# Designing a minibinder for a PqqD family protein

The target is a bacterial protein of the PqqD family. Its binding site combines beta strands, their neighbouring loops and nearby helices. The binder is a minibinder of 65 residues.

Target sequence: MDEKYFSRKACWHTMEGQLVVHDSFSEHAPRMITMEPWYAVVFMSADGEHTVGDFVIQMAAQYEAGEPAGLREQIHEIMGTLIEEGILRLHEEPEPLPTYFAEEYFEQDAEIRNQQMQADGLID

Starting binder sequence: MKIFPVGFLIKESKLRVEVEYNSPHSLTVRIYEGDEEYVFDLEDASELEIEKVANFAYFLEDLFR

Here is the predicted structure of the unmutated complex.
């Protein structure tokens, strides 16, 4: 999985420092999802333009003693959970996020967002 | 992770939502899809949880109207 890129696939916003995910497109949708901090960091880092391996290296760099034992495995487990929930996906090539997944939901114009999602085939 | 499931899958592309604030700690959400009505009661919730669920309900209506 380290050579693959990862993208979030849900709208989101923050409220009093907490990430709130509006799952509208997974096989389990509709759902509102909140997460522990480590899961939120992974979800918010999922910009489609970095590999999982790049992310592991970036996180390892936060530790003076180098990559902690089990860090890569922990990150893989978190990503596997988010993929299983249908709010993260892996892909072979870099892909910038569409605006409706890149920006906080409340910063978006609802009409423009819905038009973009329609053009992309997510909604009718 | 904490998940608030709606308890149904969207069968049609149109939803209508009604949100009733019973108290600062209680919310009722009604979702209508065609002839179907789905009712969700949130009890003993913090004001923050009430706001998060209300935001989610209106988001669904806005997305699938």
């Amino acid at each position: 999985m380290d050579e693959k890129y990862f993208s979030r696939k849900a709208c989101w916003h923050t409220m009093e420092g907490q990430l709130v995910v509006h799952d509208s497109f997974s096989e389990h949708a509709p759902r509102m999802i909140t997460m522990e901090p480590w899961y939120a960091v992974v979800f918010m880092s999922a910009d489609g333009e970095h590999t999982v391996g790049d992310f592991v290296i970036q996180m390892a760099a936060q530790y003076e003693a180098g990559e902690p034992a089990g860090l890569r495995e922990q990150i893989h487990e978190i990503m596997g959970t988010l993929i299983e929930e249908g709010i993260l996906r892996l892909h072979e090539e870099p892909e910038p996020l569409p605006t409706y997944f890149a920006e906080e939901y409340f910063e978006q114009d609802a009409e423009i967002r819905n038009q973009q999602m329609q053009a992309d085939g997510l909604i009718d | 992770m904490k998940i608030f499931p709606v308890g149904f899958l969207i069968k049609e592309s149109k939803l209508r939502v009604e949100v009733e604030y019973n108290s600062p700690h209680s919310l009722t959400v009604r979702i209508y899809e065609g002839d179907e009505e789905y009712v969700f009661d949130l009890e003993d919730a913090s004001e923050l949880e009430i706001e998060k669920v209300a935001n989610f309900a209106y988001f669904l209506e806005d997305l699938f109207r």

All structures and binding outcomes here are computed, not measured. Each round makes one or more replacements in the template, the best design so far, and is judged against it.

## The binder's helix and first strand

What happens with K52H, where the binder's helix lysine lies against target M15, V20 and M32 and hydrogen-bonds to Q18? The variant is inferior by the score. Histidine keeps all these partners, including the hydrogen bond, so the contacts do not explain the decline.

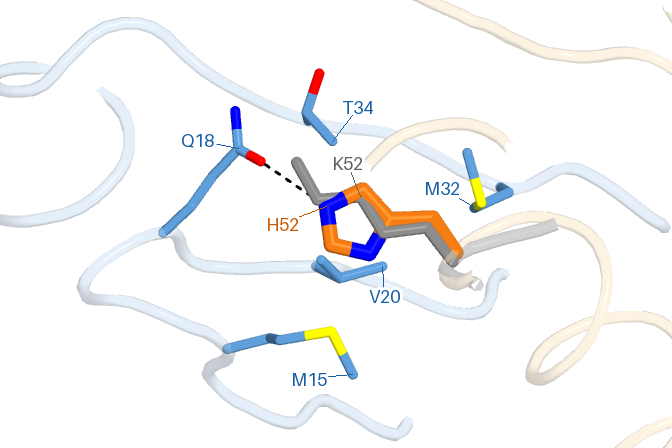
K52H, with the old side chain gray, the new one orange, and target M15, Q18, V20 and M32 blue. These views use one predicted model apiece and draw its polar contacts as dashes; the text counts only contacts that most of the models share.

How does N55S fare, given that the binder's helix asparagine rests on target F106? By the score, it is inferior. Serine still reaches F106, though its shorter side chain may cover the ring less well.

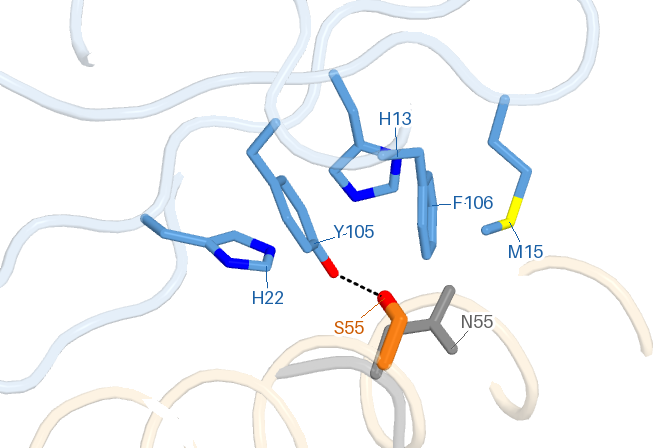
N55S beside target M15, Y105 and F106.

Binder F56, next along the helix, sits against target H22, P30, R31 and M32. What does F56V do? It is far inferior by the score, and no reliable bound arrangement is predicted. A small, branched valine probably cannot fill the space that the ring occupies.

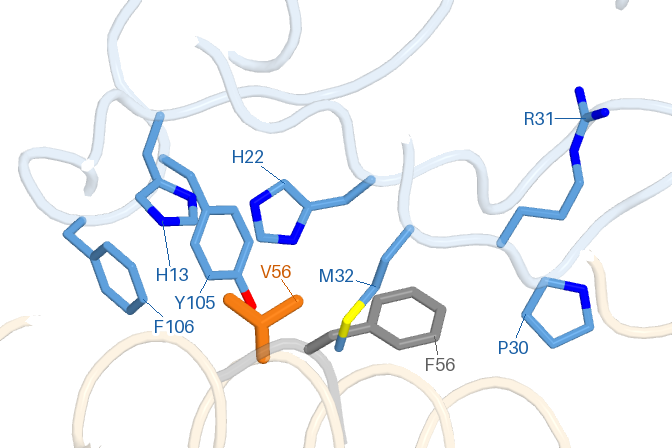
F56V among target H22, P30, R31 and M32.

In the binder's first strand, F4 lies on target M32 and shares a backbone hydrogen bond with it. What follows from F4S? The result is far inferior by the score, and the binder cannot be placed with confidence. Serine could make the same backbone bond, which suggests that the ring matters, perhaps by covering methionine and steadying the strand.

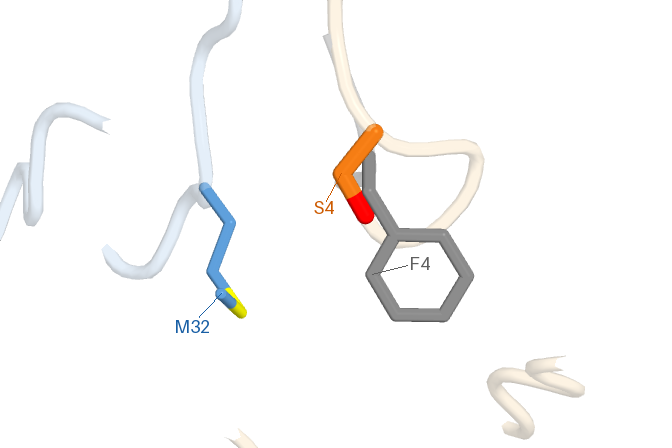
F4S next to target M32.

What of P5D, which replaces a strand proline that only grazes target P30 and R31? This design is superior by the score and becomes the template. Aspartate settles against R31. Its negative charge may suit the arginine, although no salt bridge is modelled, and removing proline may also relax the strand.

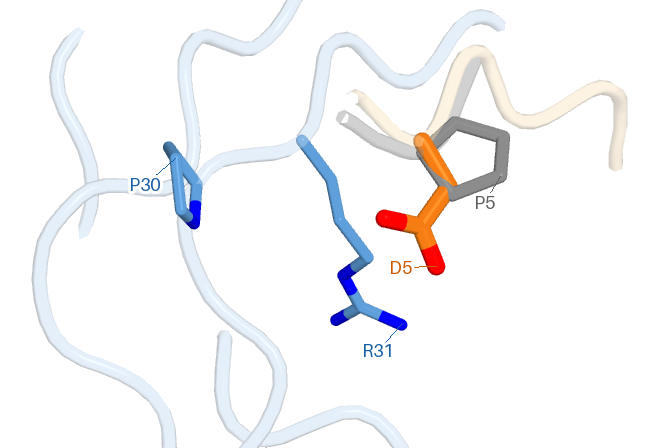
P5D near target P30 and R31.

## Along the target's strands

How do I3Q and K52L act together? Binder I3 contacts target R31 and I33, while binder K52 meets target M15, V20 and M32 and bonds to Q18. The pair is far inferior by the score. Glutamine keeps I33 and hydrogen-bonds to R31, while leucine keeps the nonpolar partners but loses Q18. That lost bond or reduced nonpolar packing at position 3 could be responsible, but the effects cannot be separated.

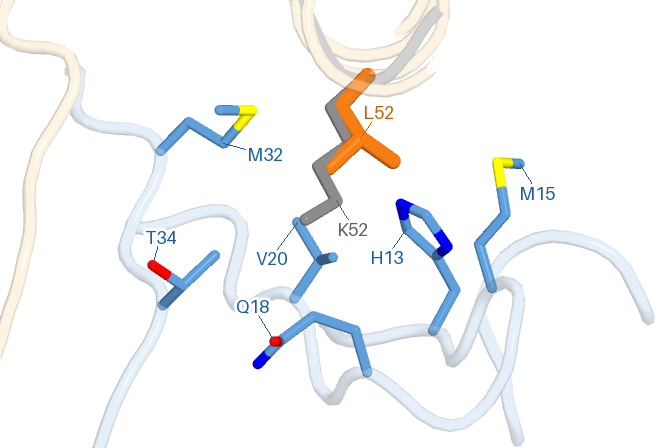
K52L with target M15, Q18, V20 and M32.

The binder's helix residue F59 nestles against target C11, H22 and Y105. How does F59W compare? It proves inferior by the score. Tryptophan retains H22 and Y105 but gives up C11, so the larger ring probably sits differently in this space.

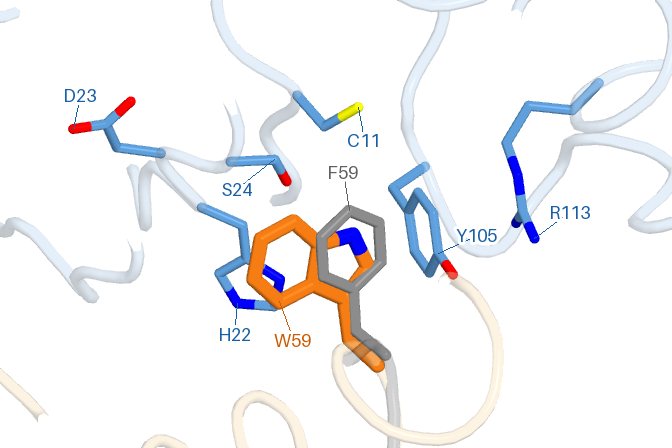
F59W among target C11, H22, Y105 and R113.

What does I3W do at the strand position where isoleucine touches target R31 and I33? The replacement is inferior by the score. Tryptophan keeps both partners and also reaches target E85. An added contact need not help, and the branched isoleucine may simply suit a strand better.

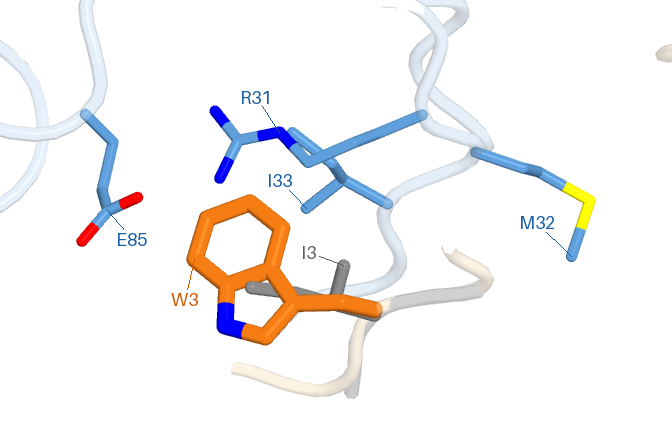
I3W beside target R31, I33 and E85.

Binder D5 leans on target R31. What comes of D5E, which keeps the charge and adds a carbon? By the score, glutamate is inferior. It still contacts R31, so charge alone seems insufficient, and the longer, more flexible chain may position that charge less well.

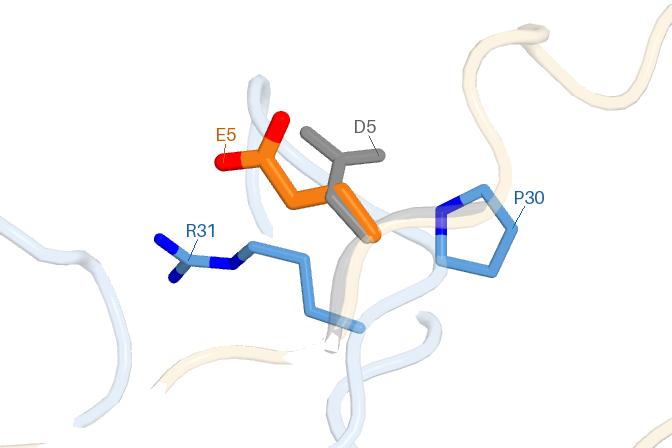
D5E near target P30 and R31.

How does K2G fare, where the binder's strand lysine pairs with target T34 through a backbone hydrogen bond? It is far inferior by the score and yields no dependable model of the complex. Glycine has the backbone atoms for that bond, but its flexibility probably disfavors a regular strand.

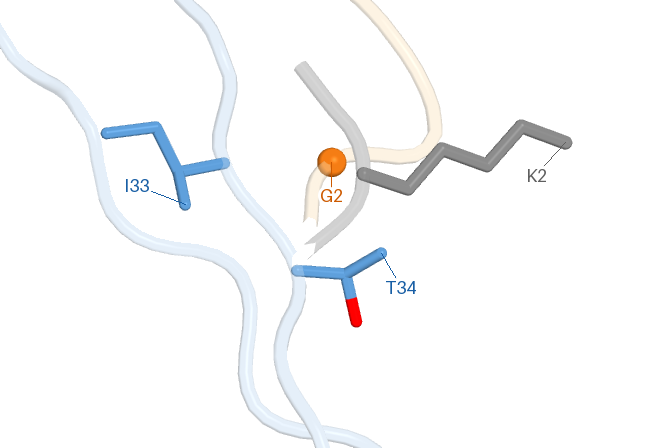
K2G alongside target I33 and T34.

What happens when F4Y accompanies K52Q? Binder F4 packs and pairs with target M32, and binder K52 touches target M15, V20 and M32 while bonding to Q18. The combination is far superior by the score, and both replacements join P5D in the template. Tyrosine preserves the M32 interactions, and glutamine keeps Q18, V20 and M32 but leaves M15. Elsewhere, binder F8 gains target P30 and binder F64 gains target I123. The whole binder may seat better, though neither replacement can be credited alone.

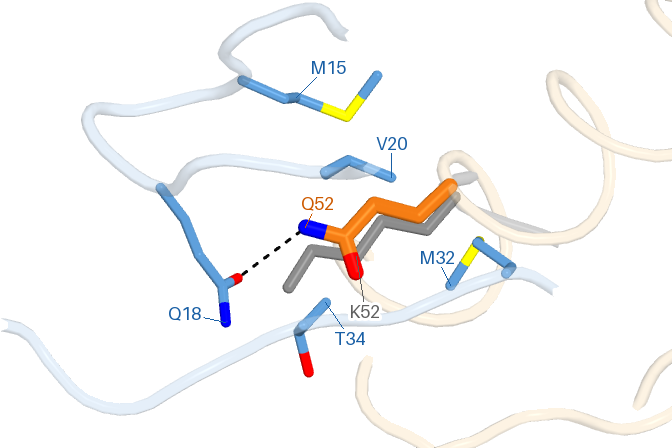
K52Q with target M15, Q18, V20 and M32.

## The helix face and the loops

Near the end of the binder's helix, L63 lies among target F25, M117 and I123. What is the effect of L63H? The design is far inferior by the score. Histidine holds only M117, and binder F8 and F64 lose target P30 and I123, respectively. A polar ring appears poorly matched to this hydrophobic patch.

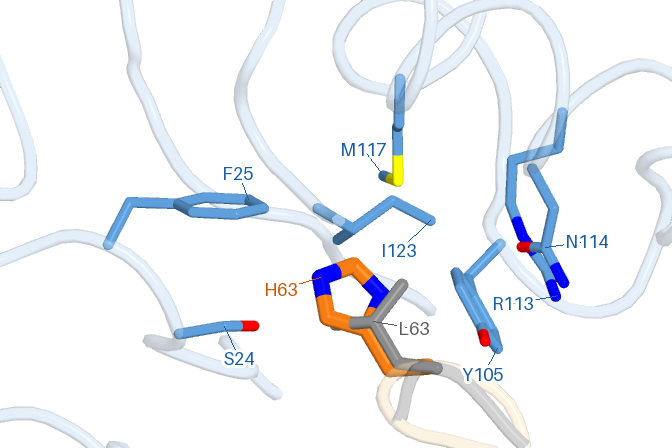
L63H among target F25, M117 and I123.

How do N55F and F56Y fare together? Binder N55 touches target F106, and binder F56 meets target H22, P30, R31 and M32. By the score, this pair is far inferior. The new phenylalanine adds target M15, while tyrosine trades packing against P30 for hydrogen bonds to the P30 and R31 backbone. Binder Q52 also gains M15, but binder V6 loses its P30 packing and binder E51 approaches the like-charged target E16. The extra bulk may shift the helix unfavorably, with either replacement possibly at fault.

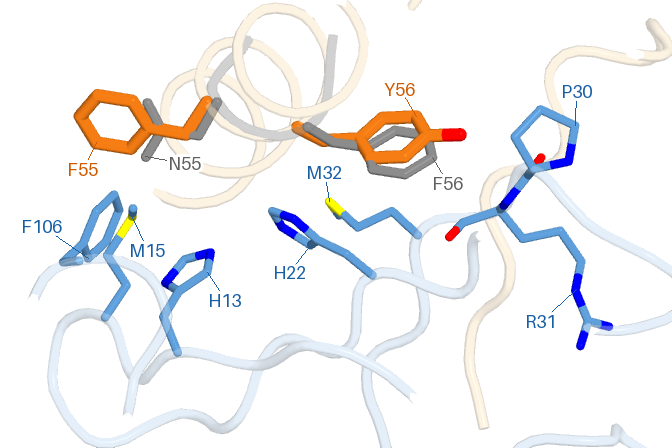
N55F and F56Y with target M15, H22, P30, R31, M32 and F106.

What does V53I change, where the binder's helix valine touches target M32? The two designs are about level by the score, so the template keeps valine. Isoleucine also meets M32, while binder F64 loses target I123. The added carbon seems tolerated without benefit.

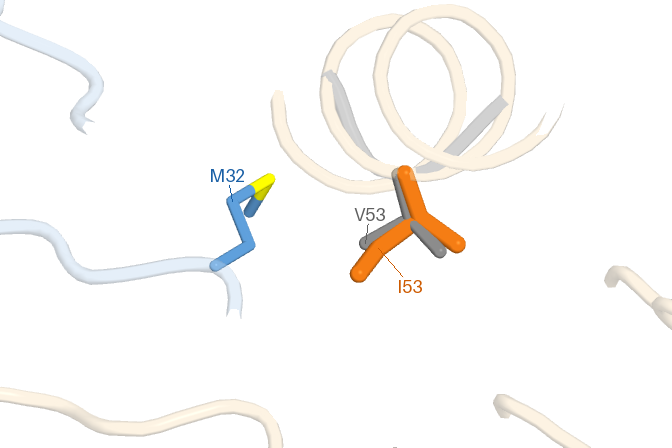
V53I next to target M32.

Binder D5 rests on target R31, and binder Q52 bonds to target Q18 while touching V20 and M32. What results from D5I with Q52M? The variant is inferior by the score. Isoleucine only skims target P30, R31 and M32, and methionine keeps V20 and M32 but exchanges the Q18 bond for contact with target T34. Binder M1 gains target L82, and binder V6 loses its packing against P30. Giving up either polar side chain could explain the decline.

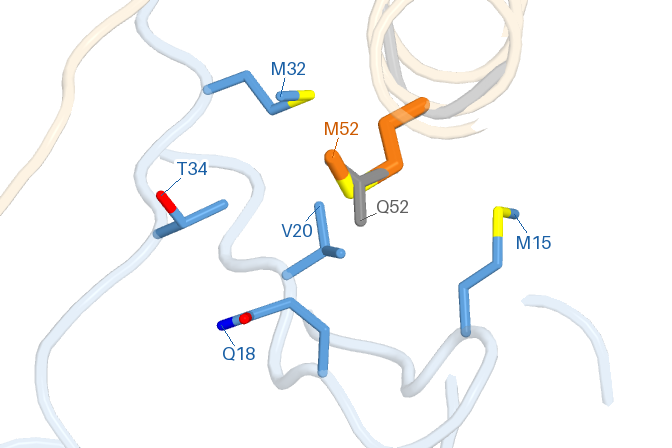
Q52M with target Q18, V20, M32 and T34.

How does V6F fare in the loop after the binder's first strand, where valine lies against target P30? It is superior by the score and enters the template. F6 meets P30 through a backbone hydrogen bond, one also present in the starting design, and binder L9 gains target H28. The benefit may come from reshaping the loop, since the ring itself shows no packing against the target.

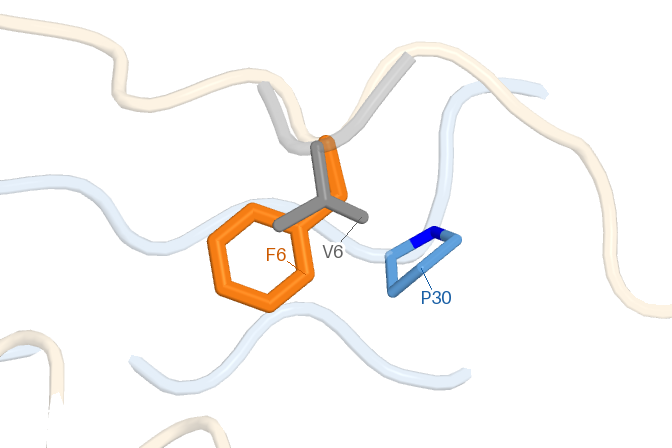
V6F near target P30.

## The whole interface

The best design carries F4Y, P5D, V6F and K52Q. It is far superior to the start by the score, and its interface is predicted with confidence.

Final binder sequence: MKIYDFGFLIKESKLRVEVEYNSPHSLTVRIYEGDEEYVFDLEDASELEIEQVANFAYFLEDLFR

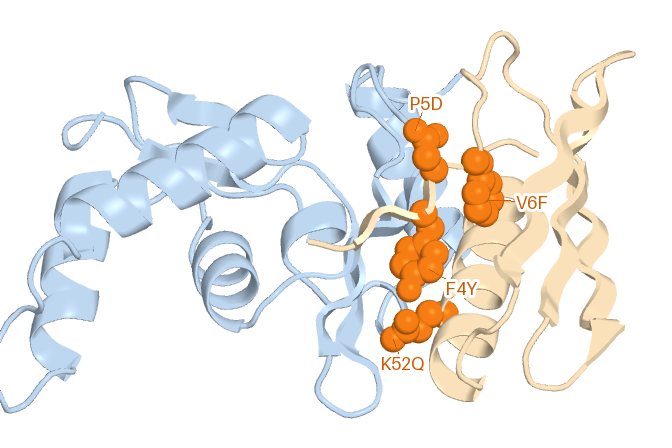
The final complex, with the target pale blue, the binder pale orange and the side chains of F4Y, P5D, V6F and K52Q as orange spheres.

The predictions favor a binder strand paired with the backbone of target M32 and T34. Along it, they prefer lysine to glycine at position 2, isoleucine at 3, an aromatic ring at 4, and a short acidic side chain at 5 beside target R31. Phenylalanine is favored at loop position 6.

On the binder's helix, they favor phenylalanines at 56 and 59 around target H22, asparagine at 55, and leucine at 63 against target F25, M117 and I123. Position 52 does best as a glutamine bonded to target Q18, although it is tested only alongside binder Y4. Position 53 accepts valine or isoleucine.

For predicted binding, avoid shrinking the side chains at binder positions 4 and 56, loosening the strand with glycine, or placing a polar ring at 63. Extra bulk also calls for caution, as tryptophan at 3 or 59 and the pairing of N55F with F56Y are all disfavored.